# Replacements in a nanobody designed against a streptococcal YopX family protein

Target, a YopX family protein from Streptococcus: MTIPKFRAWFKQGSKMVNVATIDFLEKEVKSHANVMYSFDEIELMQSTGLVDENGKEVFEGDIVKLFDKDLYVVEWSSQEASYKLIPVDKQWSDCYFSNYENITKIIEVIGNVWENQELVEED

Starting nanobody (the binder), numbered sequentially along its chain: QVQLQESGGGLEQPGGSLRLSCATSGVDFDIFFMGWYRQAPGKQRELVATFFYNGRTEYADFVEGRFTISRDNAKNTVYLQMNGLRPEDTAVYYCHAFVRDLELRAIAQYWGQGTQVTVSS

Modelled complex:
């Protein structure tokens, strides 16, 4: 049985934390350091359950490098019920995990949209 | 468009050797990886070997060191050297490429039409 993993971006503190508990009744999470955050203070992200070419776990909101230069953002698509890679260069098409074998073997996590906004800004 | 053409299949005796070739043709693409799959009648298609753009290779466990995948950079051709052939290796072998297609502006995959490998029992 694979237990899902989560991380949370604490907006006010600009800090990524690993989630230890999620309390849906009280609408808050607790980090492994026993710090509590309300849902309003965070952006909650789930692990895809996959690892990149270096064995690093891939989460929603991660920025990945494909073919050693092209950048994509990892996002869940509820319409397709699958994860997808959204290209930073909008002239390119989205790439869905379920449509490609071995795609996680050719991506490298290099950051995420919260800590590395400069990598996904086109302005 | 990218097109893949396999060759090198045929009939062989147990313990024999064959060399499969897969030539790519087309313009405006970069290859992320190429590889070989095989499918015996009534079985699922299975990965045999992969050659990645950075030179890394991977093999299925059943290969057991008998096959070697390689690339000829000058001809955009990938080879599968198959040694120590067994009757269980009998299948249609398909070339596969996973590419950055500049014309489509998409990540795409392409398949060849297959080449038959038969190892007599």
């Amino acid at each position: 049985m694979t237990i899902p993993k989560f991380r949370a971006w604490f907006k006010q503190g600009s800090k990524m934390v690993n989630v230890a508990t999620i309390d849906f009744l009280e609408k808050e999470v607790k980090s492994h350091a026993n710090v509590m955050y309300s849902f309003d203070e965070i952006e909650l992200m789930q692990s895809t359950g996959l690892v990149d070419e270096n064995g690093k776990e891939v989460f929603e909101g991660d920025i990945v490098k494909l073919f050693d230069k092209d950048l994509y953002v990892v996002e869940w698509s509820s319409q397709e019920a699958s994860y997808k890679l959204i290209p930073v260069d909008k002239q390119w098409s989205d790439c869905y995990f379920s449509n490609y074998e071995n795609i996680t073997k050719i991506i490298e996590v290099i950051g995420n949209v919260w800590e590395n906004q400069e990598l996904v800004e086109e302005d | 468009q990218v097109q893949l053409q396999e060759s090198g299949g045929g009939l062989e005796q147990p313990g024999g050797s064959l060399r499969l070739s897969c030539a790519t043709s087309g313009v405006d693409f970069d290859i992320f990886f190429m590889g070989w799959y095989r499918q015996a009648p009534g079985k699922q298609r299975e990965l045999v070997a992969t050659f990645f753009y950075n030179g890394r290779t991977e093999y299925a466990d059943f290969v057991e060191g008998r096959f070697t995948i390689s690339r000829d950079n000058a001809k955009n051709t990938v080879y599968l050297q198959m040694n120590g052939l067994r009757p269980e290796d009998t299948a249609v072998y398909y070339c596969h490429a996973f590419v950055r297609d500049l014309e489509l502006r998409a990540i795409a995959q392409y398949w060849g039409q297959g080449t038959q490998v038969t190892v007599s029992s």

All structures and binding effects described here were computed, and none was tested experimentally.

## Round 1

Phe33Met + Ile107Val outperformed the starting binder in silico and became the running best. In CDR1, Met33 kept the contact with target Ile106 and exchanged Asn102 for Lys105. In CDR3, Val107 left target Leu66 and Tyr72, stayed against Cys95, and reached Phe67 and Tyr100, hydrogen-bonding to the latter through the backbone. The slimmer side chains may have let the binder settle differently, since framework Tyr37 and Arg45 also gained polar contacts with target Asn102 and Glu101, respectively.

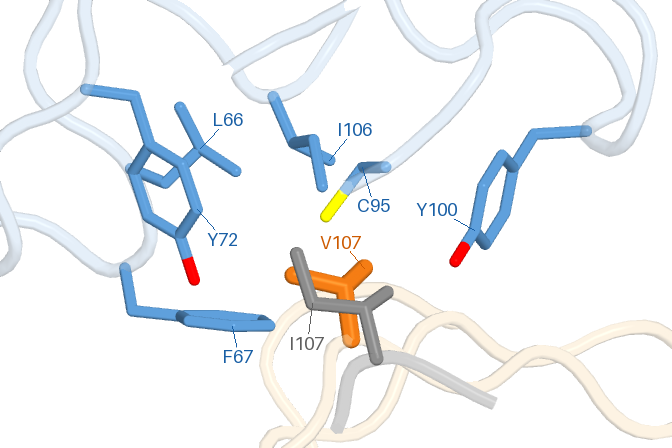
Ile107Val near target Phe67, Cys95 and Tyr100, with the old side chain gray, the new one orange and target residues blue. Throughout, dashed lines are the polar contacts of just the one model drawn; the text goes by what most predictions agree on, which may be fewer bonds.

## Round 2

Phe98Asp + Arg100Tyr was predicted to be severely damaging and was dropped. In CDR3, Phe98 had covered target Tyr100 through Ile103 and also Ile106, while Arg100 had formed a salt bridge with target Asp70 and lain against Trp92. No reliable binding mode emerged, plausibly because a carboxylate now faced hydrophobic residues and the salt bridge was gone.

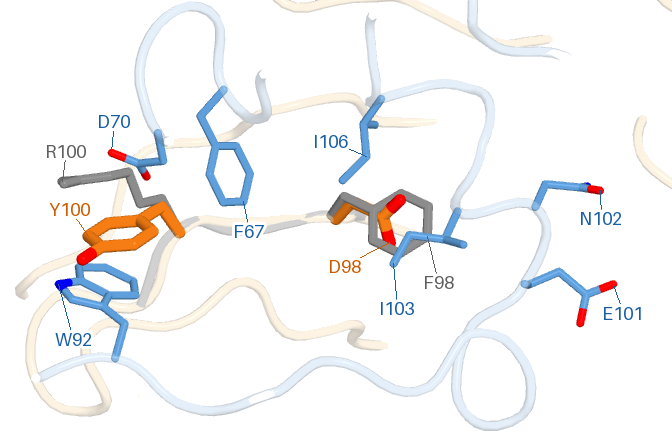
Phe98Asp + Arg100Tyr laid onto the earlier pose, with target Asp70, Trp92, Ile103 and Ile106.

## Round 3

With Phe52Gly + Arg100Gln, computed binding fell steeply, and the running best stood. The variant could not be placed with confidence. Glycine removed the CDR2 ring that had rested on target Lys105, and neutral glutamine could not reproduce the charge pairing with target Asp70.

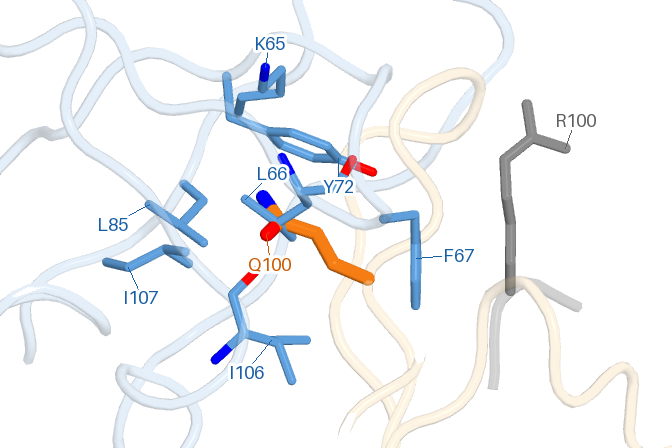
Arg100Gln laid onto the earlier pose, with target Leu66, Phe67 and Tyr72.

## Round 4

Arg100Glu + Arg105Leu was expected to reduce affinity sharply and was discarded. Its placement was also uncertain. Glutamate would probably repel target Asp70, while leucine lacked the polar tip with which CDR3 Arg105 could hydrogen-bond to target Gln91 while lying along Trp92.

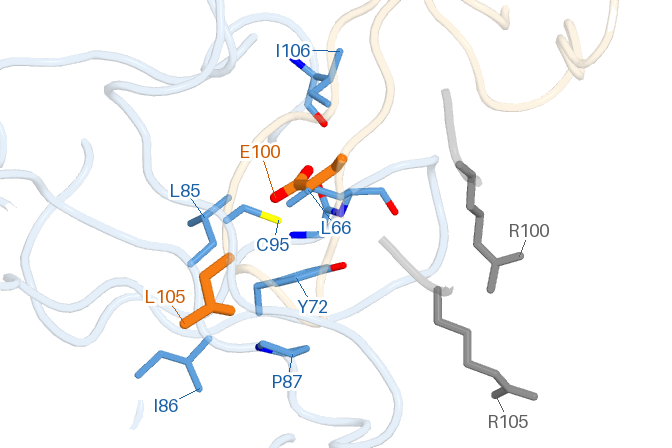
Arg100Glu + Arg105Leu laid onto the earlier pose, with target Leu66, Tyr72 and Cys95.

## Round 5

Phe32Tyr + Val99Ile underperformed the running best by a wide margin in silico and was not kept. CDR1 Phe32 had nestled against target Phe67 and Ile106, and CDR3 Val99 had only grazed Phe67. No dependable complex was obtained, perhaps because this nonpolar patch had little room for an added hydroxyl or methyl group.

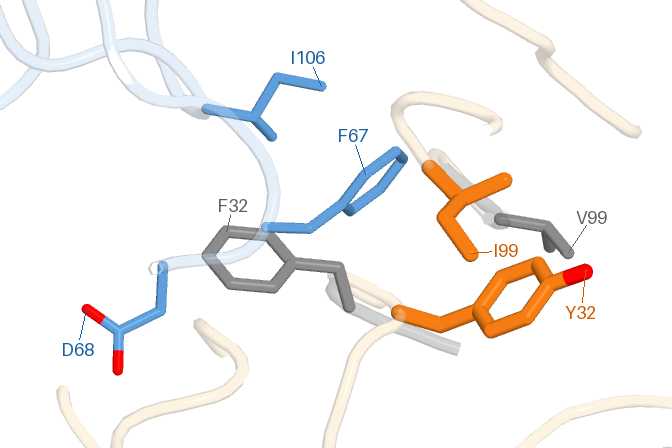
Phe32Tyr + Val99Ile laid onto the earlier pose, with target Phe67, Asp68 and Ile106.

## Round 6

Computed binding went down with Phe98Asn + Val107Leu, so neither replacement advanced. Asn98 traded broad aromatic packing for a hydrogen bond to the backbone of target Glu101. Leu107 reached target Leu66 and Tyr72 in place of Phe67. The lost hydrophobic cover at binder position 98 was a plausible cause.

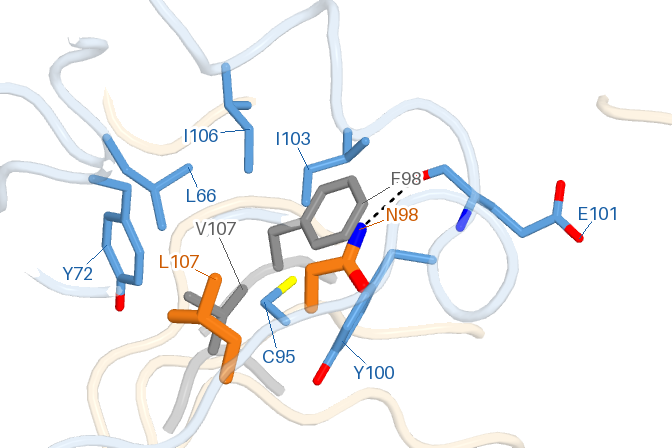
Phe98Asn + Val107Leu with target Leu66, Tyr100, Glu101 and Ile103.

## Round 7

Arg56Ser + Leu104Ile was predicted to be damaging and was set aside. Serine gave up the salt bridge from CDR2 Arg56 to target Glu53, and Ile104 in CDR3 lost a marginal contact with target Ser93. The missing charge pair seemed the likelier explanation.

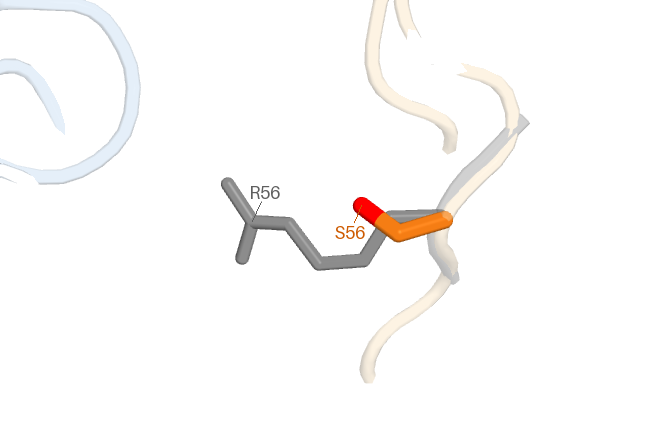
Arg56Ser, with the old binder laid onto the new pose and no target residue close enough to draw.

## Round 8

Phe32Ile + Val107Ser was expected to reduce affinity and was not retained. Ile32 still touched target Phe67 and Ile106. Ser107 preserved the backbone hydrogen bond to target Tyr100 but no longer packed against Phe67, Cys95 or Tyr100, suggesting that a small polar side chain left this site underfilled.

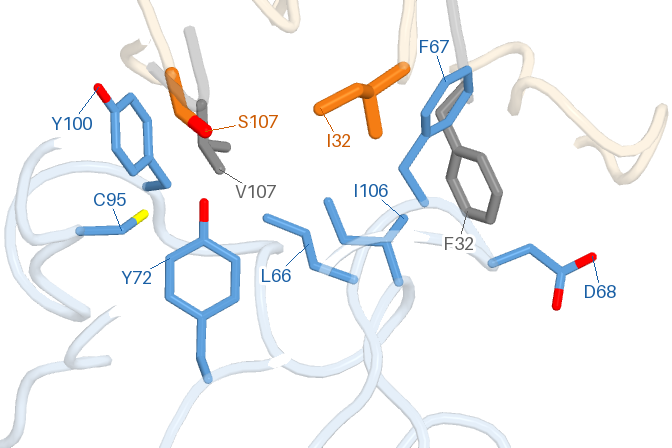
Phe32Ile + Val107Ser with target Phe67, Cys95, Tyr100 and Ile106.

## Round 9

Val99Ile + Val107Leu underperformed in silico, leaving the running best unchanged. Ile99 made no lasting target contact, and Leu107 lay against target Leu66, Tyr72 and Cys95, giving up its packing with Phe67 and Tyr100. These shifts did not clearly explain the decline. Because this Ile99 variant kept its binding mode, Tyr32 became the stronger suspect in round 5.

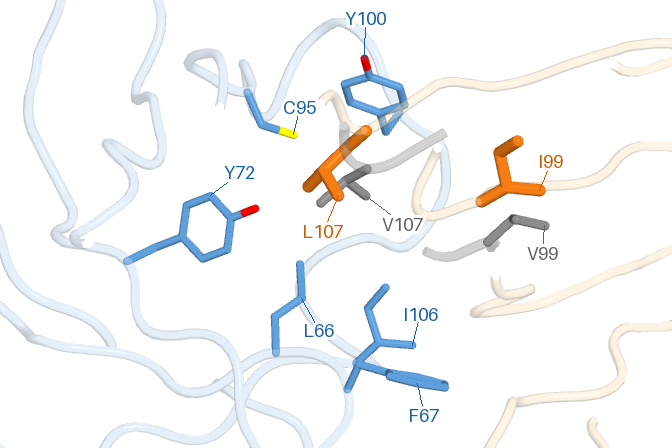
Val99Ile + Val107Leu with target Leu66, Phe67, Tyr72 and Cys95.

## Round 10

Glu58Arg + Arg100Tyr lowered computed binding drastically and was abandoned. The salt bridges from CDR2 Glu58 to target Lys105 and from Arg100 to target Asp70 both disappeared. The binder adopted a different pose, with Arg58 at target Glu121 and Tyr100 near target Glu60 and Trp114, which suggested that the original charge pairs had helped position it.

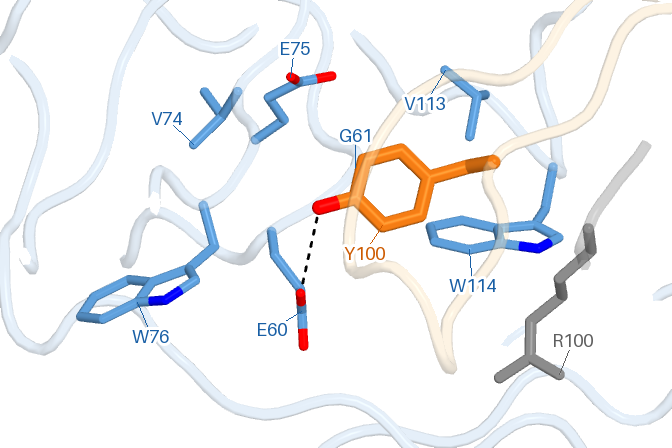
Arg100Tyr, with the old binder laid onto the new pose, near target Glu60, Glu75 and Trp114.

## Round 11

For Arg56Lys + Val107Met, the prediction was reduced affinity, and the running best was retained. Lys56 kept the positive charge but only brushed target Glu53. Met107 packed against target Leu66, Tyr72 and Cys95 but no longer Phe67 or Tyr100. The pose shifted, possibly to accommodate the longer methionine, and the polar contacts of binder Tyr37 and Arg45 were lost.

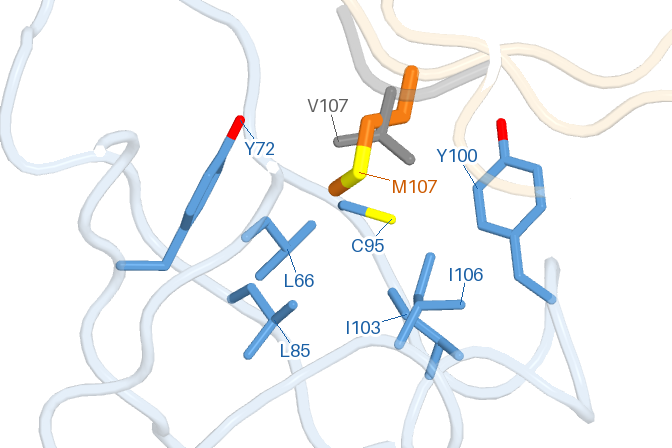
Val107Met with target Leu66, Tyr72, Cys95 and Tyr100.

## Round 12

Met33Leu + Phe98Leu was predicted to be advantageous and became the running best. Leu33 kept target Ile106 and moved from Lys105 to Asn102, which now hydrogen-bonded to binder Thr50 instead of Tyr37. Leu98 covered less than phenylalanine had, but held target Tyr100 and Ile103. Hydrophobic character at position 98 thus appeared to matter more than an aromatic ring.

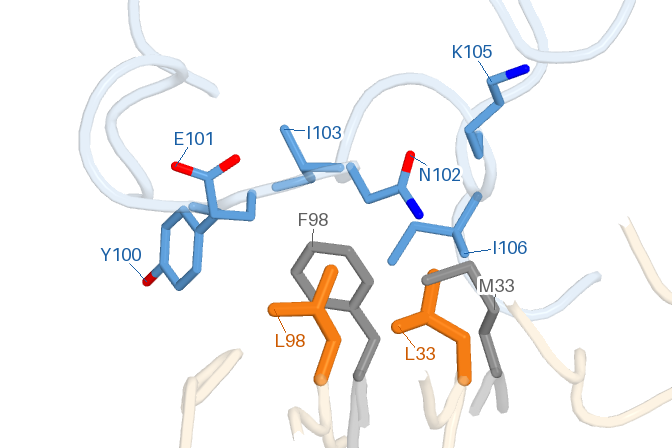
Met33Leu + Phe98Leu with target Tyr100, Asn102, Ile103 and Ile106.

## Round 13

Computed binding went down sharply with Leu98Asn + Ala108Val, and the pair was dropped. Asn98 touched target Ile106 but lost Tyr100 and Ile103, whereas CDR3 position 108 stayed at the fringe of target Tyr100. As in rounds 2 and 6, a polar residue at position 98 seemed poorly matched to this hydrophobic surface.

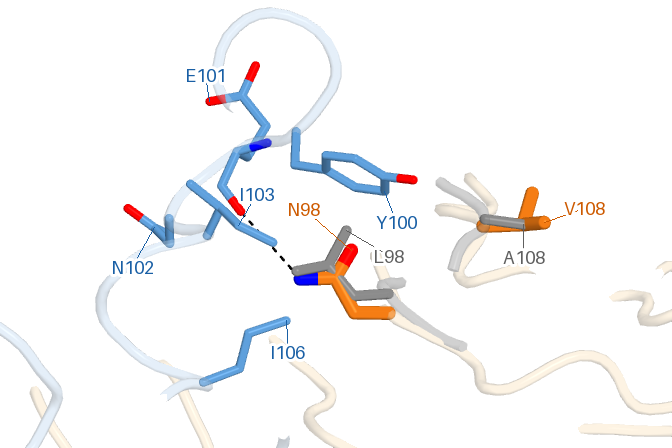
Leu98Asn + Ala108Val with target Tyr100, Ile103 and Ile106.

## Round 14

Phe52Glu + Val107Thr underperformed the running best in silico and went no further. Glu52 surrendered packing against target Lys105 and Ile106 and brought a negative charge near target Glu53. Thr107, shaped much like valine, preserved the contacts with target Cys95 and Tyr100, making position 52 the more probable source of the loss.

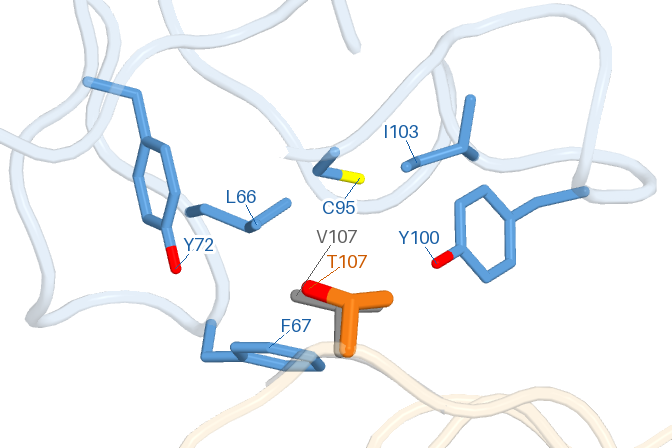
Val107Thr with target Cys95, Tyr100 and Ile103.

## Round 15

Leu102Ile + Ala108Leu was predicted to be tolerated but brought no gain and was not adopted. In CDR3, Ile102 loosened the contact with target Trp92, and Leu108 only skimmed target Tyr100, as alanine had. Both positions appeared peripheral, and the tolerance of bulk at 108 further implicated Asn98 in round 13.

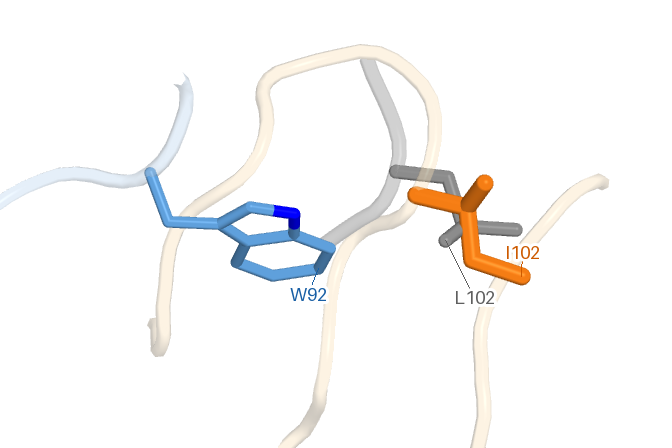
Leu102Ile beside target Trp92.

## Round 16

Asp30Glu + Val107Leu was expected to enhance affinity and became the running best. In CDR1, the longer Glu30 exchanged packing on target Phe67 for a salt bridge with Lys69. Leu107 kept target Cys95 and Tyr100 and added Leu66 and Ile103, although binder Leu33 and Leu98 lost some packing. Leu107 had accompanied declines in rounds 6 and 9, so the gain may have come from Glu30, from different neighboring residues, or from both.

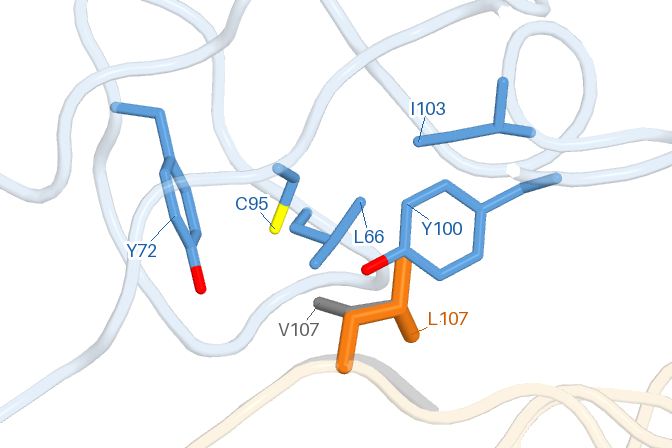
Val107Leu with target Leu66, Cys95, Tyr100 and Ile103.

## Round 17

Arg100Leu + Leu107Phe was predicted to be highly damaging and was not carried forward. Phe107 kept the contacts of leucine and added target Tyr72. Leu100 still touched target Trp92 but lost Lys69 and the salt bridge with Asp70, a loss that the extra aromatic packing apparently could not offset.

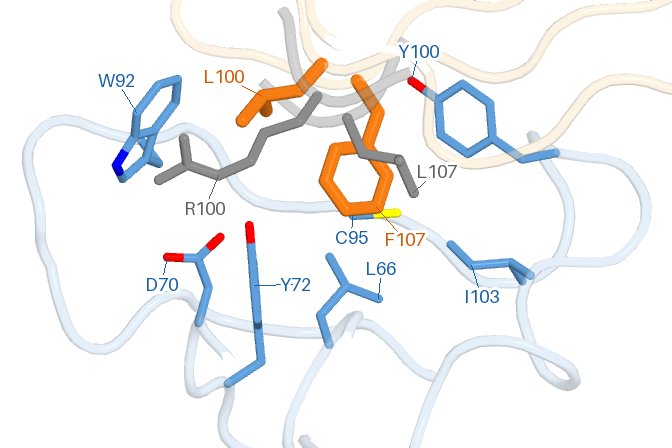
Arg100Leu + Leu107Phe with target Asp70, Tyr72, Trp92 and Tyr100.

## Final design

The best design came from round 16 and differed from the start by Asp30Glu + Phe33Leu + Phe98Leu + Ile107Leu. It far outperformed the starting binder in silico, with a confidently modeled interface.

Final sequence: QVQLQESGGGLEQPGGSLRLSCATSGVDFEIFLMGWYRQAPGKQRELVATFFYNGRTEYADFVEGRFTISRDNAKNTVYLQMNGLRPEDTAVYYCHALVRDLELRALAQYWGQGTQVTVSS

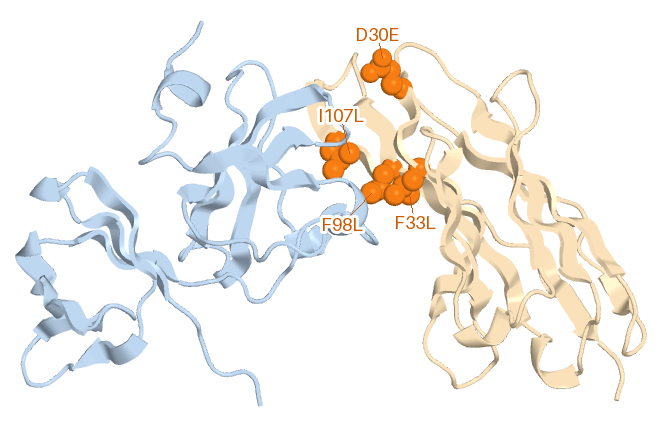
The final complex, with the target pale blue, the binder pale orange and side chains that differ from the start as orange spheres.

## What the predictions favored

The predictions favored a hydrophobic center bordered by complementary charges, though paired replacements left individual contributions uncertain. At the center, they favored binder Phe32 against target Leu66, Phe67 and Ile106, Phe52 against target Lys105 and Ile106, and Leu98 against target Tyr100. Leucine was also retained at position 33, though without a steady final contact. Position 107 suited a medium aliphatic side chain near target Cys95 and Tyr100, with valine or leucine preferred according to context.

Around this center, the favored salt bridges joined binder Arg100 to target Asp70, Glu58 to target Lys105, and Glu30 to target Lys69. Arginine was also favored at 56, near target Glu53 and the Lys105 backbone, and at 105, against target Gln91 and Trp92.

The predictions argued most consistently against replacing Arg100 or placing a polar residue at 98. They also disfavored tyrosine at 32, glycine or glutamate at 52, a positive charge at 58, isoleucine at 99, and serine or methionine at 107.